The target, a STAS/SEC14 domain-containing protein from Halobacillus: MFTFLSSRDASTIVIDIREKLTGHDARMLDDYIQGYFDDDQNFKVLAFVPELNGSTLEGFWEGTKVNLKRWRQFSKFAVVTERALIELGTQAADYLPGLKAQDYKPNQLEEAWNWLIED

The starting design, an 80-residue minibinder: NNEYAGLSPVERVDKFMNKFLFGLWMRFQALHYKVMEKTGSDKEKDKLTDLFIKIWDKIMAVVAKIFKKLYEAAEKIDNN

This is the structural model for those sequences.
């Protein structure tokens, strides 16, 4: 379960993840994207993830389909978390040149925003 | 080493599942991007993306069955 938060930037979706992600959450994200962005518009994501054990298998399964369907639109993905369980920047740079990803600690929130607005 | 310390059997399966799924996601996405780079027309890119989604459904159906069995086994240990 997640909630949408206020964003500093019209092209950045801000998500606060509080519980495990579900298939309903994936549909909710897809509906939000469809409501605010045209099919040819890129957008960025800032996600607050207080705990990385937060995805259900159903949420992962359905969420990946949203990402594959909209592969042109996801341009930057910033994760704010206390745990360094994912090295998104290193792996994304090697595999996904059209998608930039970084993880940040909560005390690095301004760095995350500076990076998100660069392009 | 301490990554699994103090975790119940079910919590260990949770942690393994998240690591496995992230690795699977990264590799599947990387392959999709490589195919998109080699495909010249947007219409063919969309067709191939739909194919990737169908393949993903087949993979995840198998993965879901495996993790269902792992969770059932972990719950049995936890209840003993």
């Amino acid at each position: 379960m997640f909630t949408f938060l206020s964003s500093r930037d019209a092209s950045t979706i801000v998500i606060d993840i509080r519980e495990k992600l579900t298939g309903h959450d994936a549909r909710m994200l897809d509906d939000y994207i469809q409501g605010y962005f045209d099919d040819d518009q890129n957008f960025k994501v800032l996600a607050f993830v207080p705990e990385l054990n937060g995805s259900t298998l159903e949420g992962f399964w359905e969420g990946t389909k949203v990402n594959l369907k909209r592969w042109r639109q996801f341009s930057k993905f910033a994760v704010v978390t206390e745990r360094a369980l994912i090295e998104l920047g290193t792996q994304a740079a090697d595999y996904l040149p059209g998608l930039k990803a970084q993880d940040y600690k909560p005390n690095q929130l301004e760095e995350a925003w500076n990076w998100l607005i660069e392009d | 080493n301490n990554e699994y310390a103090g975790l119940s059997p079910v919590e260990r399966v949770d942690k393994f599942m998240n690591k496995f799924l992230f690795g699977l996601w990264m590799r599947f996405q990387a392959l999709h991007y490589k195919v998109m780079e080699k495909t010249g027309s947007d219409k063919e890119k969309d067709k191939l993306t739909d194919l990737f989604i169908k393949i993903w459904d087949k993979i995840m159906a198998v993965v879901a069955k495996i993790f269902k069995k792992l969770y059932e086994a972990a719950e049995k240990i936890d209840n003993n």

The binder laid two helices across a largely hydrophobic site. One side was a helical stretch of the target carrying Leu57, Phe60, Trp61, Leu68 and Trp71, with charges at Lys65 and Arg72. The other ran from Leu88 into the loop around Leu96. All structures here were computed rather than measured, as was every verdict on whether a mutation strengthened, weakened or preserved binding.

## Step 1: Met36Gln

Met36, in the binder's first helix, lay against the target's Trp71. With Met36Gln, recognition of the target was predicted to continue unaltered, and the starting design remained the baseline. Glutamine kept the contact, suggesting that a polar side chain of similar length could cover the ring equally well.

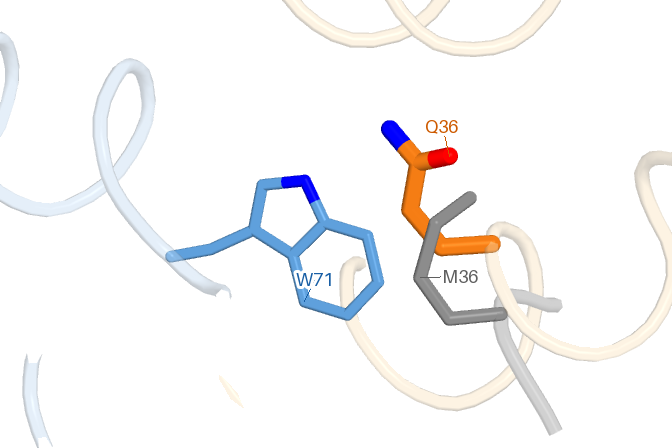
Met36Gln beside the target's Trp71, with the old side chain gray, the new one orange and target residues blue. These views use one predicted model apiece and draw its polar contacts as dashes; the text counts only contacts that most of the models share.

## Step 2: Ala30Ser/Asp42Tyr

The binder's Ala30, in the first helix, touched the target's Tyr95, while Asp42, in the second, formed a salt bridge with Arg72. According to the structural model, the pair left binding unaffected, so it was not kept. Serine hydrogen-bonded to the Tyr95 backbone and touched Leu96, and tyrosine rested against Arg72. Either that salt bridge mattered little or the new contacts offset its loss.

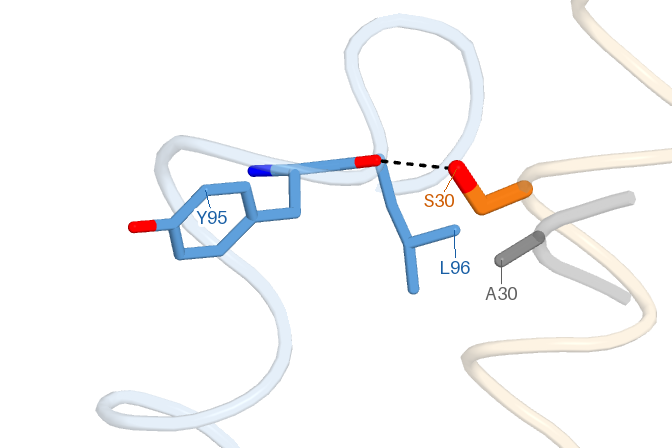
Ala30Ser with the target's Tyr95 and Leu96.

## Step 3: Ala5Glu

Ala5 sat in a binder loop without lasting target contact. Carrying Ala5Glu, the binder formed a predicted interaction that matched the baseline's, and the mutation was set aside. Glutamate made no steady contact either, which probably explains the indifference.

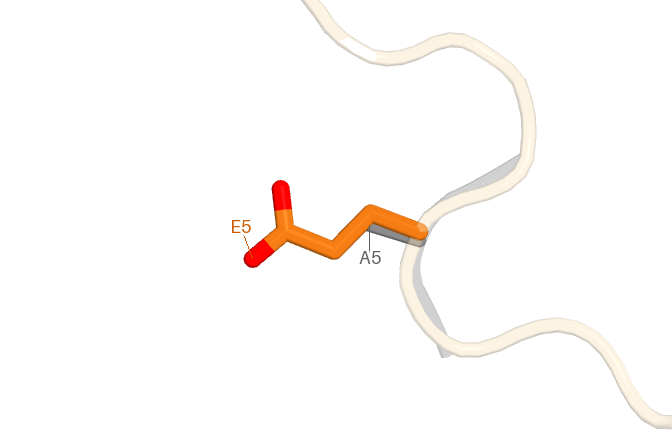
Ala5Glu, with the old binder laid onto the new pose and no target residue close enough to draw.

## Step 4: Lys45Glu/Ala61Leu

In the binder's second helix, Lys45 leaned on the target's Trp71 and Ala61 grazed Trp61. The modelled complex bearing both mutations was likely no different in strength from the baseline, which stood. Glutamate formed a salt bridge with Arg72 and leucine settled against Trp61, but these plausible additions brought no net benefit.

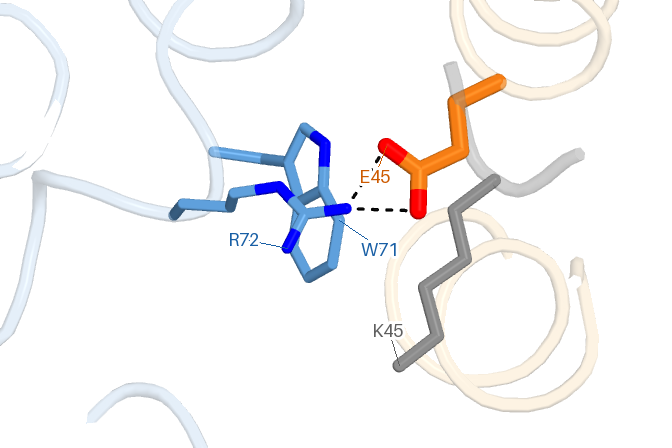
Lys45Glu with the target's Trp71 and Arg72.

## Step 5: Met17Glu/Tyr33Arg

In the binder's first helix, Met17 brushed the target's Leu57. Tyr33 touched Trp71, Gly98 and Leu99 and hydrogen-bonded to the Trp71 backbone. With both replaced, recognition was predicted to improve, and this became the baseline.

Glu17 remained marginal, whereas Arg33 lay along the target's Leu96 and Pro97 and hydrogen-bonded to the Pro97 backbone. Arginine's long aliphatic stem and hydrogen-bond-donating tip suit a loop offering both nonpolar side chains and backbone carbonyls. It seemed the likelier contributor, though neither mutation was tried alone.

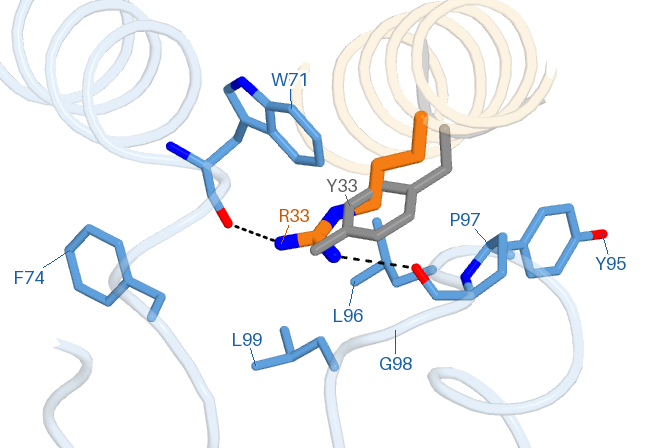
Tyr33Arg among the target's Trp71, Phe74 and residues Tyr95 through Leu99.

## Step 6: Phe28Gly/Val63Phe

The binder's Phe28, in the first helix, rested on the target's Leu68, and Val63, in the second, only skimmed Leu57. According to the model, the pair sharply decreased binding, and it was dropped. The variant could not be placed reliably on the target. Glycine removes a hydrophobic contact and tends to destabilize helices, while phenylalanine may have crowded position 63; either could have been responsible.

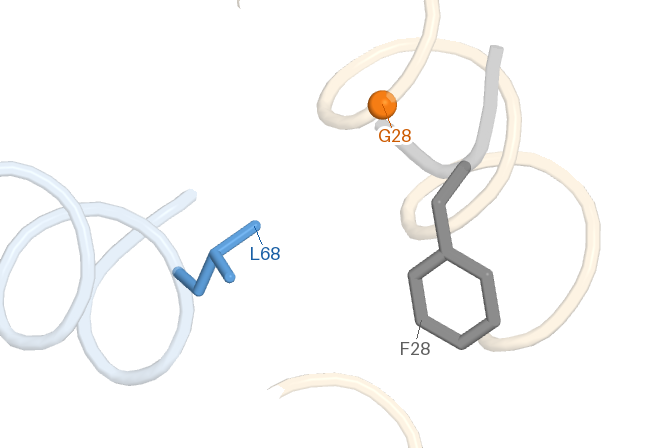
Phe28Gly beside the target's Leu68.

## Step 7: His32Val/Val63Met

His32, in the binder's first helix, touched the target's Leu68 and Trp71; Val63 lay at the fringe of Leu57. Carrying both mutations, the binder formed a much weaker predicted interaction, so the baseline held. Valine reached Leu68 but not Trp71, and methionine stayed peripheral. Losing the ring against Trp71 offered one explanation, but enlarging position 63, as in the previous step, could also have hurt.

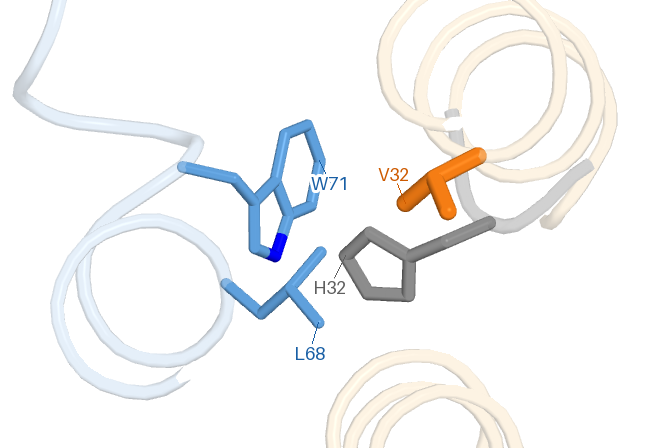
His32Val with the target's Leu68 and Trp71.

## Step 8: Met26Ile/Ala30Lys

The binder's Met26 contacted the target's Gln91 and Tyr95, and Ala30, a helical turn along, also met Tyr95. The modelled complex was likely no tighter or looser with these mutations, and neither was retained. Isoleucine lost steady contact, and lysine merely brushed Tyr95 and Leu96. The original contacts on this edge apparently contributed little.

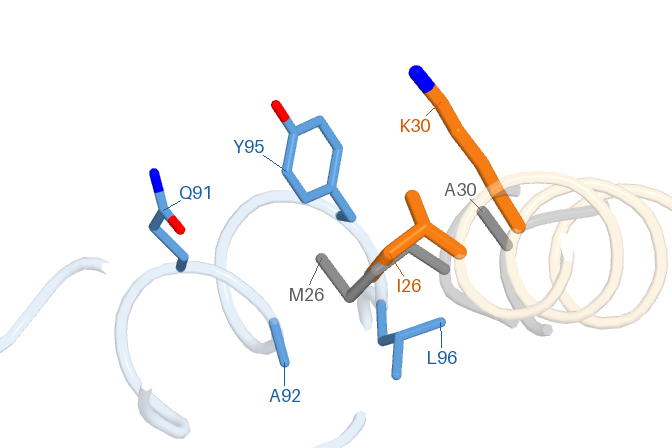
Met26Ile/Ala30Lys near the target's Gln91, Ala92, Tyr95 and Leu96.

## Step 9: Phe67Trp

Phe67, in the binder's second helix, covered the target's Leu57. With Phe67Trp, recognition was predicted to deteriorate, and phenylalanine stayed. Tryptophan made no lasting contact with the target. Its larger, partly polar ring presumably could not take up the same position against the leucine.

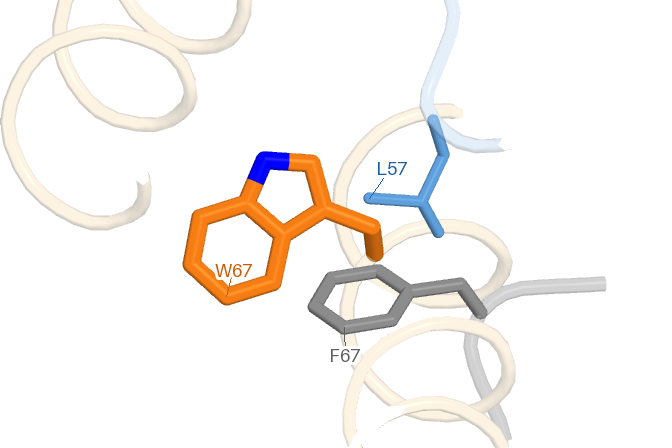
Phe67Trp beside the target's Leu57.

## Step 10: Ala61Ile

The binder's Ala61 made only glancing contact with the target's Trp61. According to the model, Ala61Ile left binding unaffected, and the baseline was unchanged. Isoleucine did reach the indole, but as in step 4, extra hydrophobic contact here yielded no evident gain.

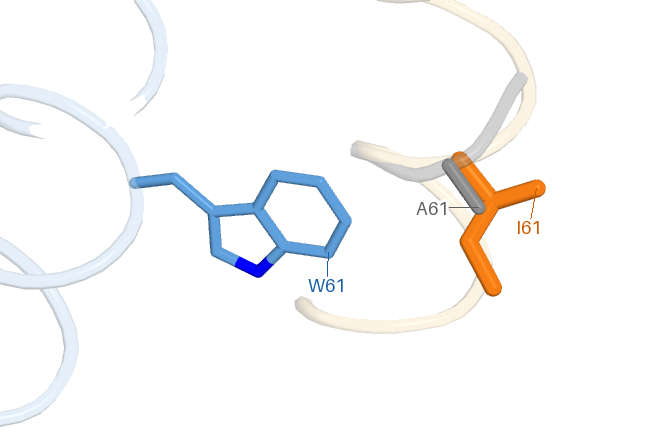
Ala61Ile beside the target's Trp61.

## Step 11: Asp57Asn

Asp57, in the binder's second helix, hydrogen-bonded to the target's Trp61 and lay against Lys65, forming a salt bridge. Carrying Asp57Asn, the binder formed a far weaker predicted interaction than the baseline, and aspartate was retained. Asparagine hydrogen-bonded to both residues but could not form the salt bridge. Because the two side chains are nearly identical in shape, this single mutation pointed strongly to the negative charge.

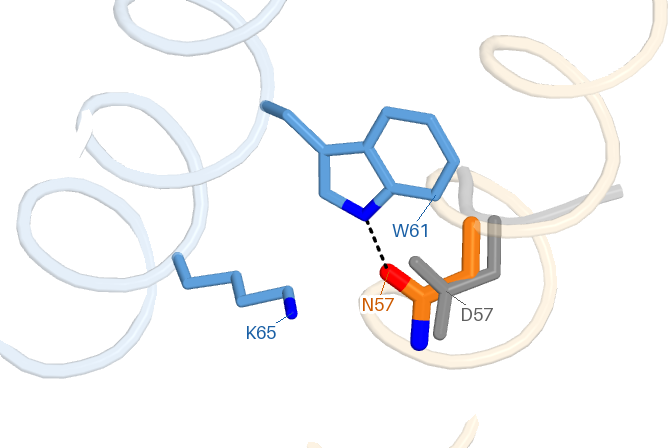
Asp57Asn with the target's Trp61 and Lys65, the old binder laid onto the new pose.

## Step 12: Asp14Pro/Phe22Leu

In the binder's first helix, Asp14 formed a salt bridge with the target's Lys20, and Phe22 touched Gln91. The modelled complex bearing the pair was likely much looser, and both were discarded.

The binder shifted: proline grazed the target's Leu52, leucine met Phe60, Val79 and Leu85, and the binder's Lys15 approached the like-charged Arg83. Proline removed the salt bridge and probably distorted the helix, although the smaller side chain at 22 may have contributed.

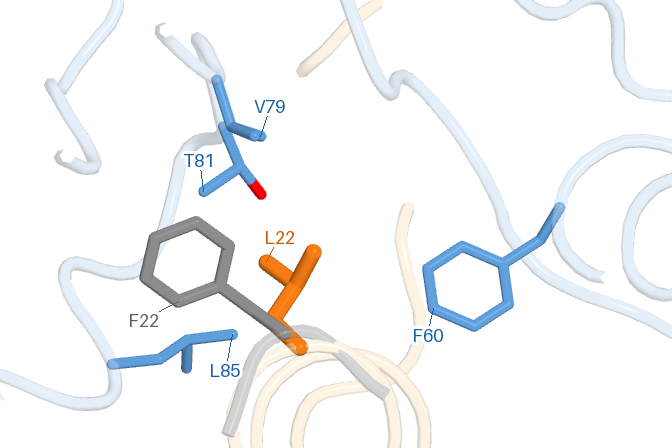
Phe22Leu with the target's Phe60, Val79, Thr81 and Leu85, the old binder laid onto the new pose.

## Step 13: Met60Phe/Phe67Tyr

In the binder's second helix, Met60 nestled among the target's Leu57, Phe60 and Trp61, and Phe67 also met Leu57. With both mutated, recognition was predicted to deteriorate severely, so the baseline stood. The new phenylalanine kept Leu57 and Trp61 but missed the target's Phe60, perhaps because a rigid ring fits less readily than methionine. Tyrosine, like tryptophan earlier, lost Leu57. The two effects could not be separated.

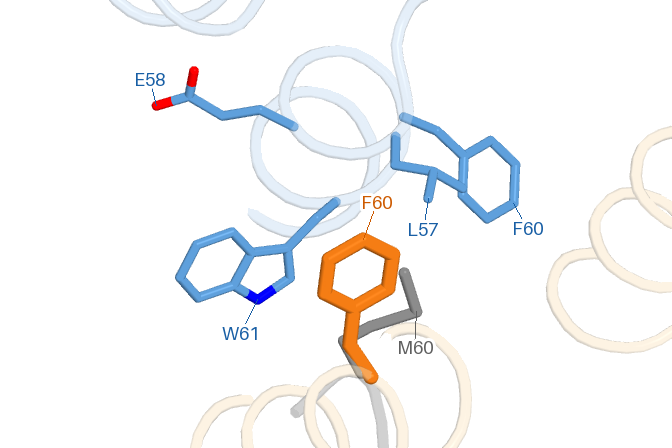
Met60Phe with the target's Leu57, Glu58, Phe60 and Trp61.

## Step 14: Leu21Lys/Asp57His

Leu21, in the binder's first helix, rested on the target's Phe60, while Asp57 engaged Trp61 and Lys65. According to the model, the pair greatly decreased binding, and it was not carried forward. No trustworthy binding mode emerged. Histidine removed the charge implicated in step 11, which might have sufficed, and lysine put a charge at a hydrophobic contact.

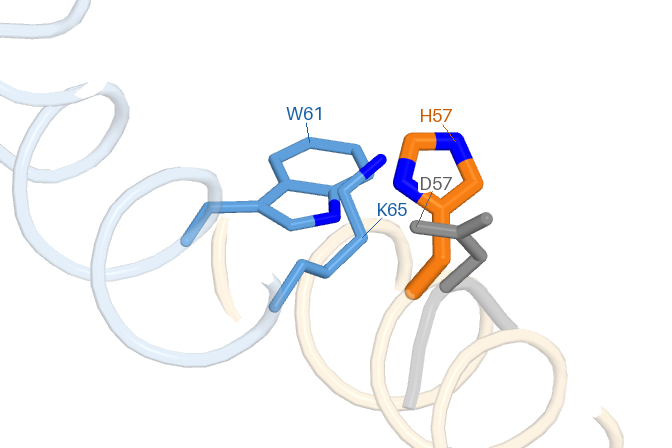
Asp57His with the target's Trp61 and Lys65, the variant laid onto the earlier design's pose.

## Step 15: His32Phe/Lys34Glu

The binder's His32 lay against the target's Leu68 and Trp71, whereas nearby Lys34 had no stable target contact. Carrying both mutations, the binder formed a stronger predicted interaction, and it became the baseline.

Phenylalanine kept the histidine's contacts and also reached the target's Leu96 and Pro97. A nonpolar ring plausibly suited this hydrophobic patch better than imidazole, and had the reach that valine lacked. Glu34 stayed clear of the target, but an indirect contribution could not be excluded.

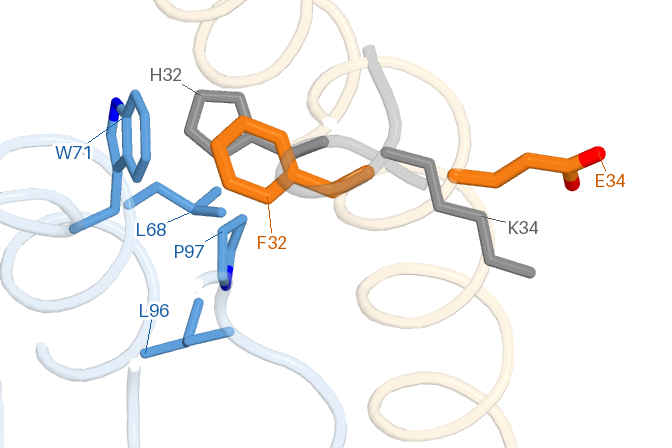
His32Phe/Lys34Glu with the target's Leu68, Trp71, Leu96 and Pro97.

## Step 16: Ile53Phe

Ile53, in the binder's second helix, fitted against the target's Lys65, Leu68 and Lys69. The modelled complex bearing Ile53Phe was likely far looser, and isoleucine stayed. The prediction settled on no dependable placement, suggesting that the ring was too bulky where the two helices met.

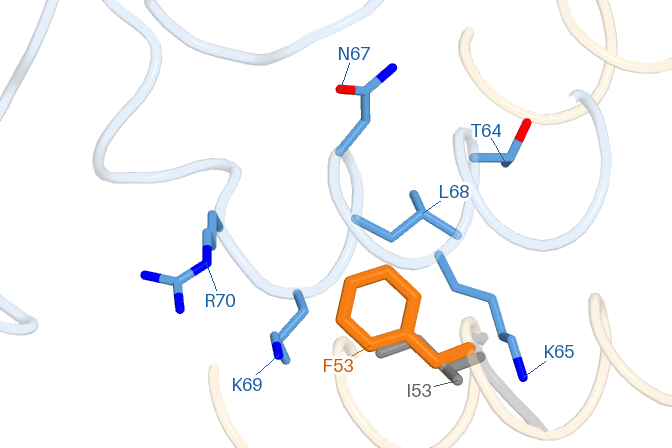
Ile53Phe near the target's Lys65, Leu68 and Lys69, the variant laid onto the earlier design's pose.

## Step 17: Ala61Leu

The binder's Ala61 still sat just at the edge of the target's Trp61. With Ala61Leu alone, recognition was predicted to deteriorate, leaving the baseline in place. Leucine contacted Trp61, while the binder's Phe32 lost the target's Leu96. The contacts did not clearly explain why leucine cost something here but not in step 4, where both the background and an accompanying mutation differed.

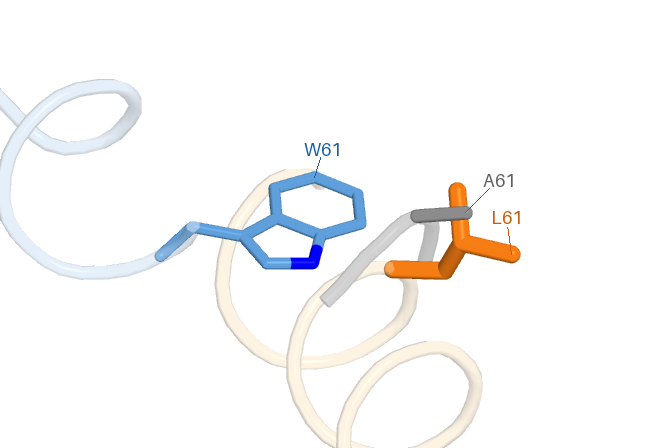
Ala61Leu beside the target's Trp61.

## Step 18: Trp25Ser

Trp25, in the binder's first helix, spread across the target's Phe60, Thr64 and Tyr95. According to the model, Trp25Ser increased binding, and it was adopted.

Serine hydrogen-bonded to Thr64. Further along, the binder's Asn18 gained a hydrogen bond to the target's Ser55 backbone and contact with Phe60, and Leu21 reached Leu57, although contacts with Tyr95 and Leu96 were lost. The bulky indole may have been propping the helix away from a better fit.

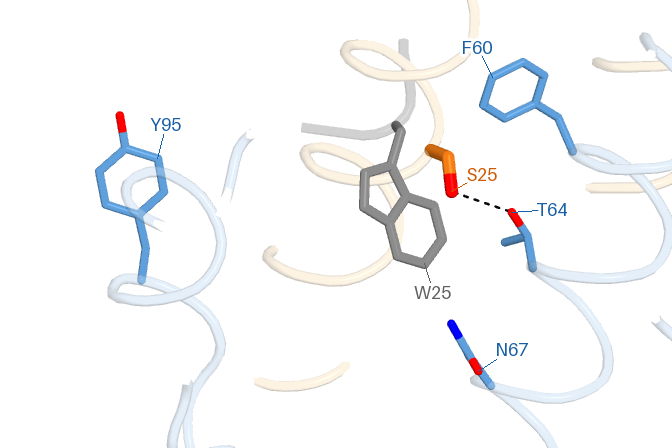
Trp25Ser with the target's Phe60, Thr64, Asn67 and Tyr95.

## The final design

The best design carried Met17Glu/Trp25Ser/His32Phe/Tyr33Arg/Lys34Glu. It was predicted to bind far better than the start, with a confidently modelled interface.

Its sequence: NNEYAGLSPVERVDKFENKFLFGLSMRFQALFREVMEKTGSDKEKDKLTDLFIKIWDKIMAVVAKIFKKLYEAAEKIDNN

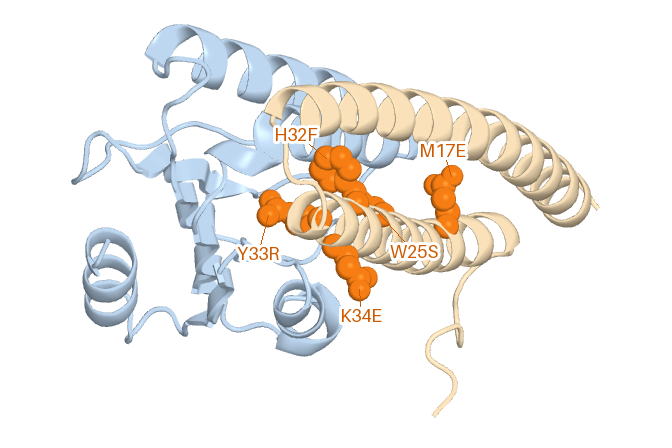
The whole final complex, with the target pale blue, the binder pale orange and side chains that differ from the start as orange spheres.

## What this target wants

The predictions favored fit over bulk. Single mutations gave the clearest guidance: the binder did best with an acidic Asp57 facing the target's Lys65 and Trp61, a compact hydrophobic Ile53 against Lys65 and Leu68, Phe67 over Leu57, and a small, polar Ser25 beside Thr64.

Paired mutations suggested, less firmly, an aromatic Phe32 against the target's Leu68 and Trp71, and a long, hydrogen-bonding Arg33 at the Pro97 loop. They also argued for keeping the binder's hydrophobic Leu21, Phe22, Phe28 and Met60, and Asp14 opposite the target's Lys20. Binder positions 5, 26, 30, 36, 42 and 45 tolerated the replacements tried.

The predictions disfavored neutralizing binder position 57 and putting larger rings at 53 or 67, and gave no reason to enlarge 61 or 63. Proline, glycine or a new charge at the first helix's hydrophobic or salt-bridging contacts also looked best avoided, though each was seen only in combination.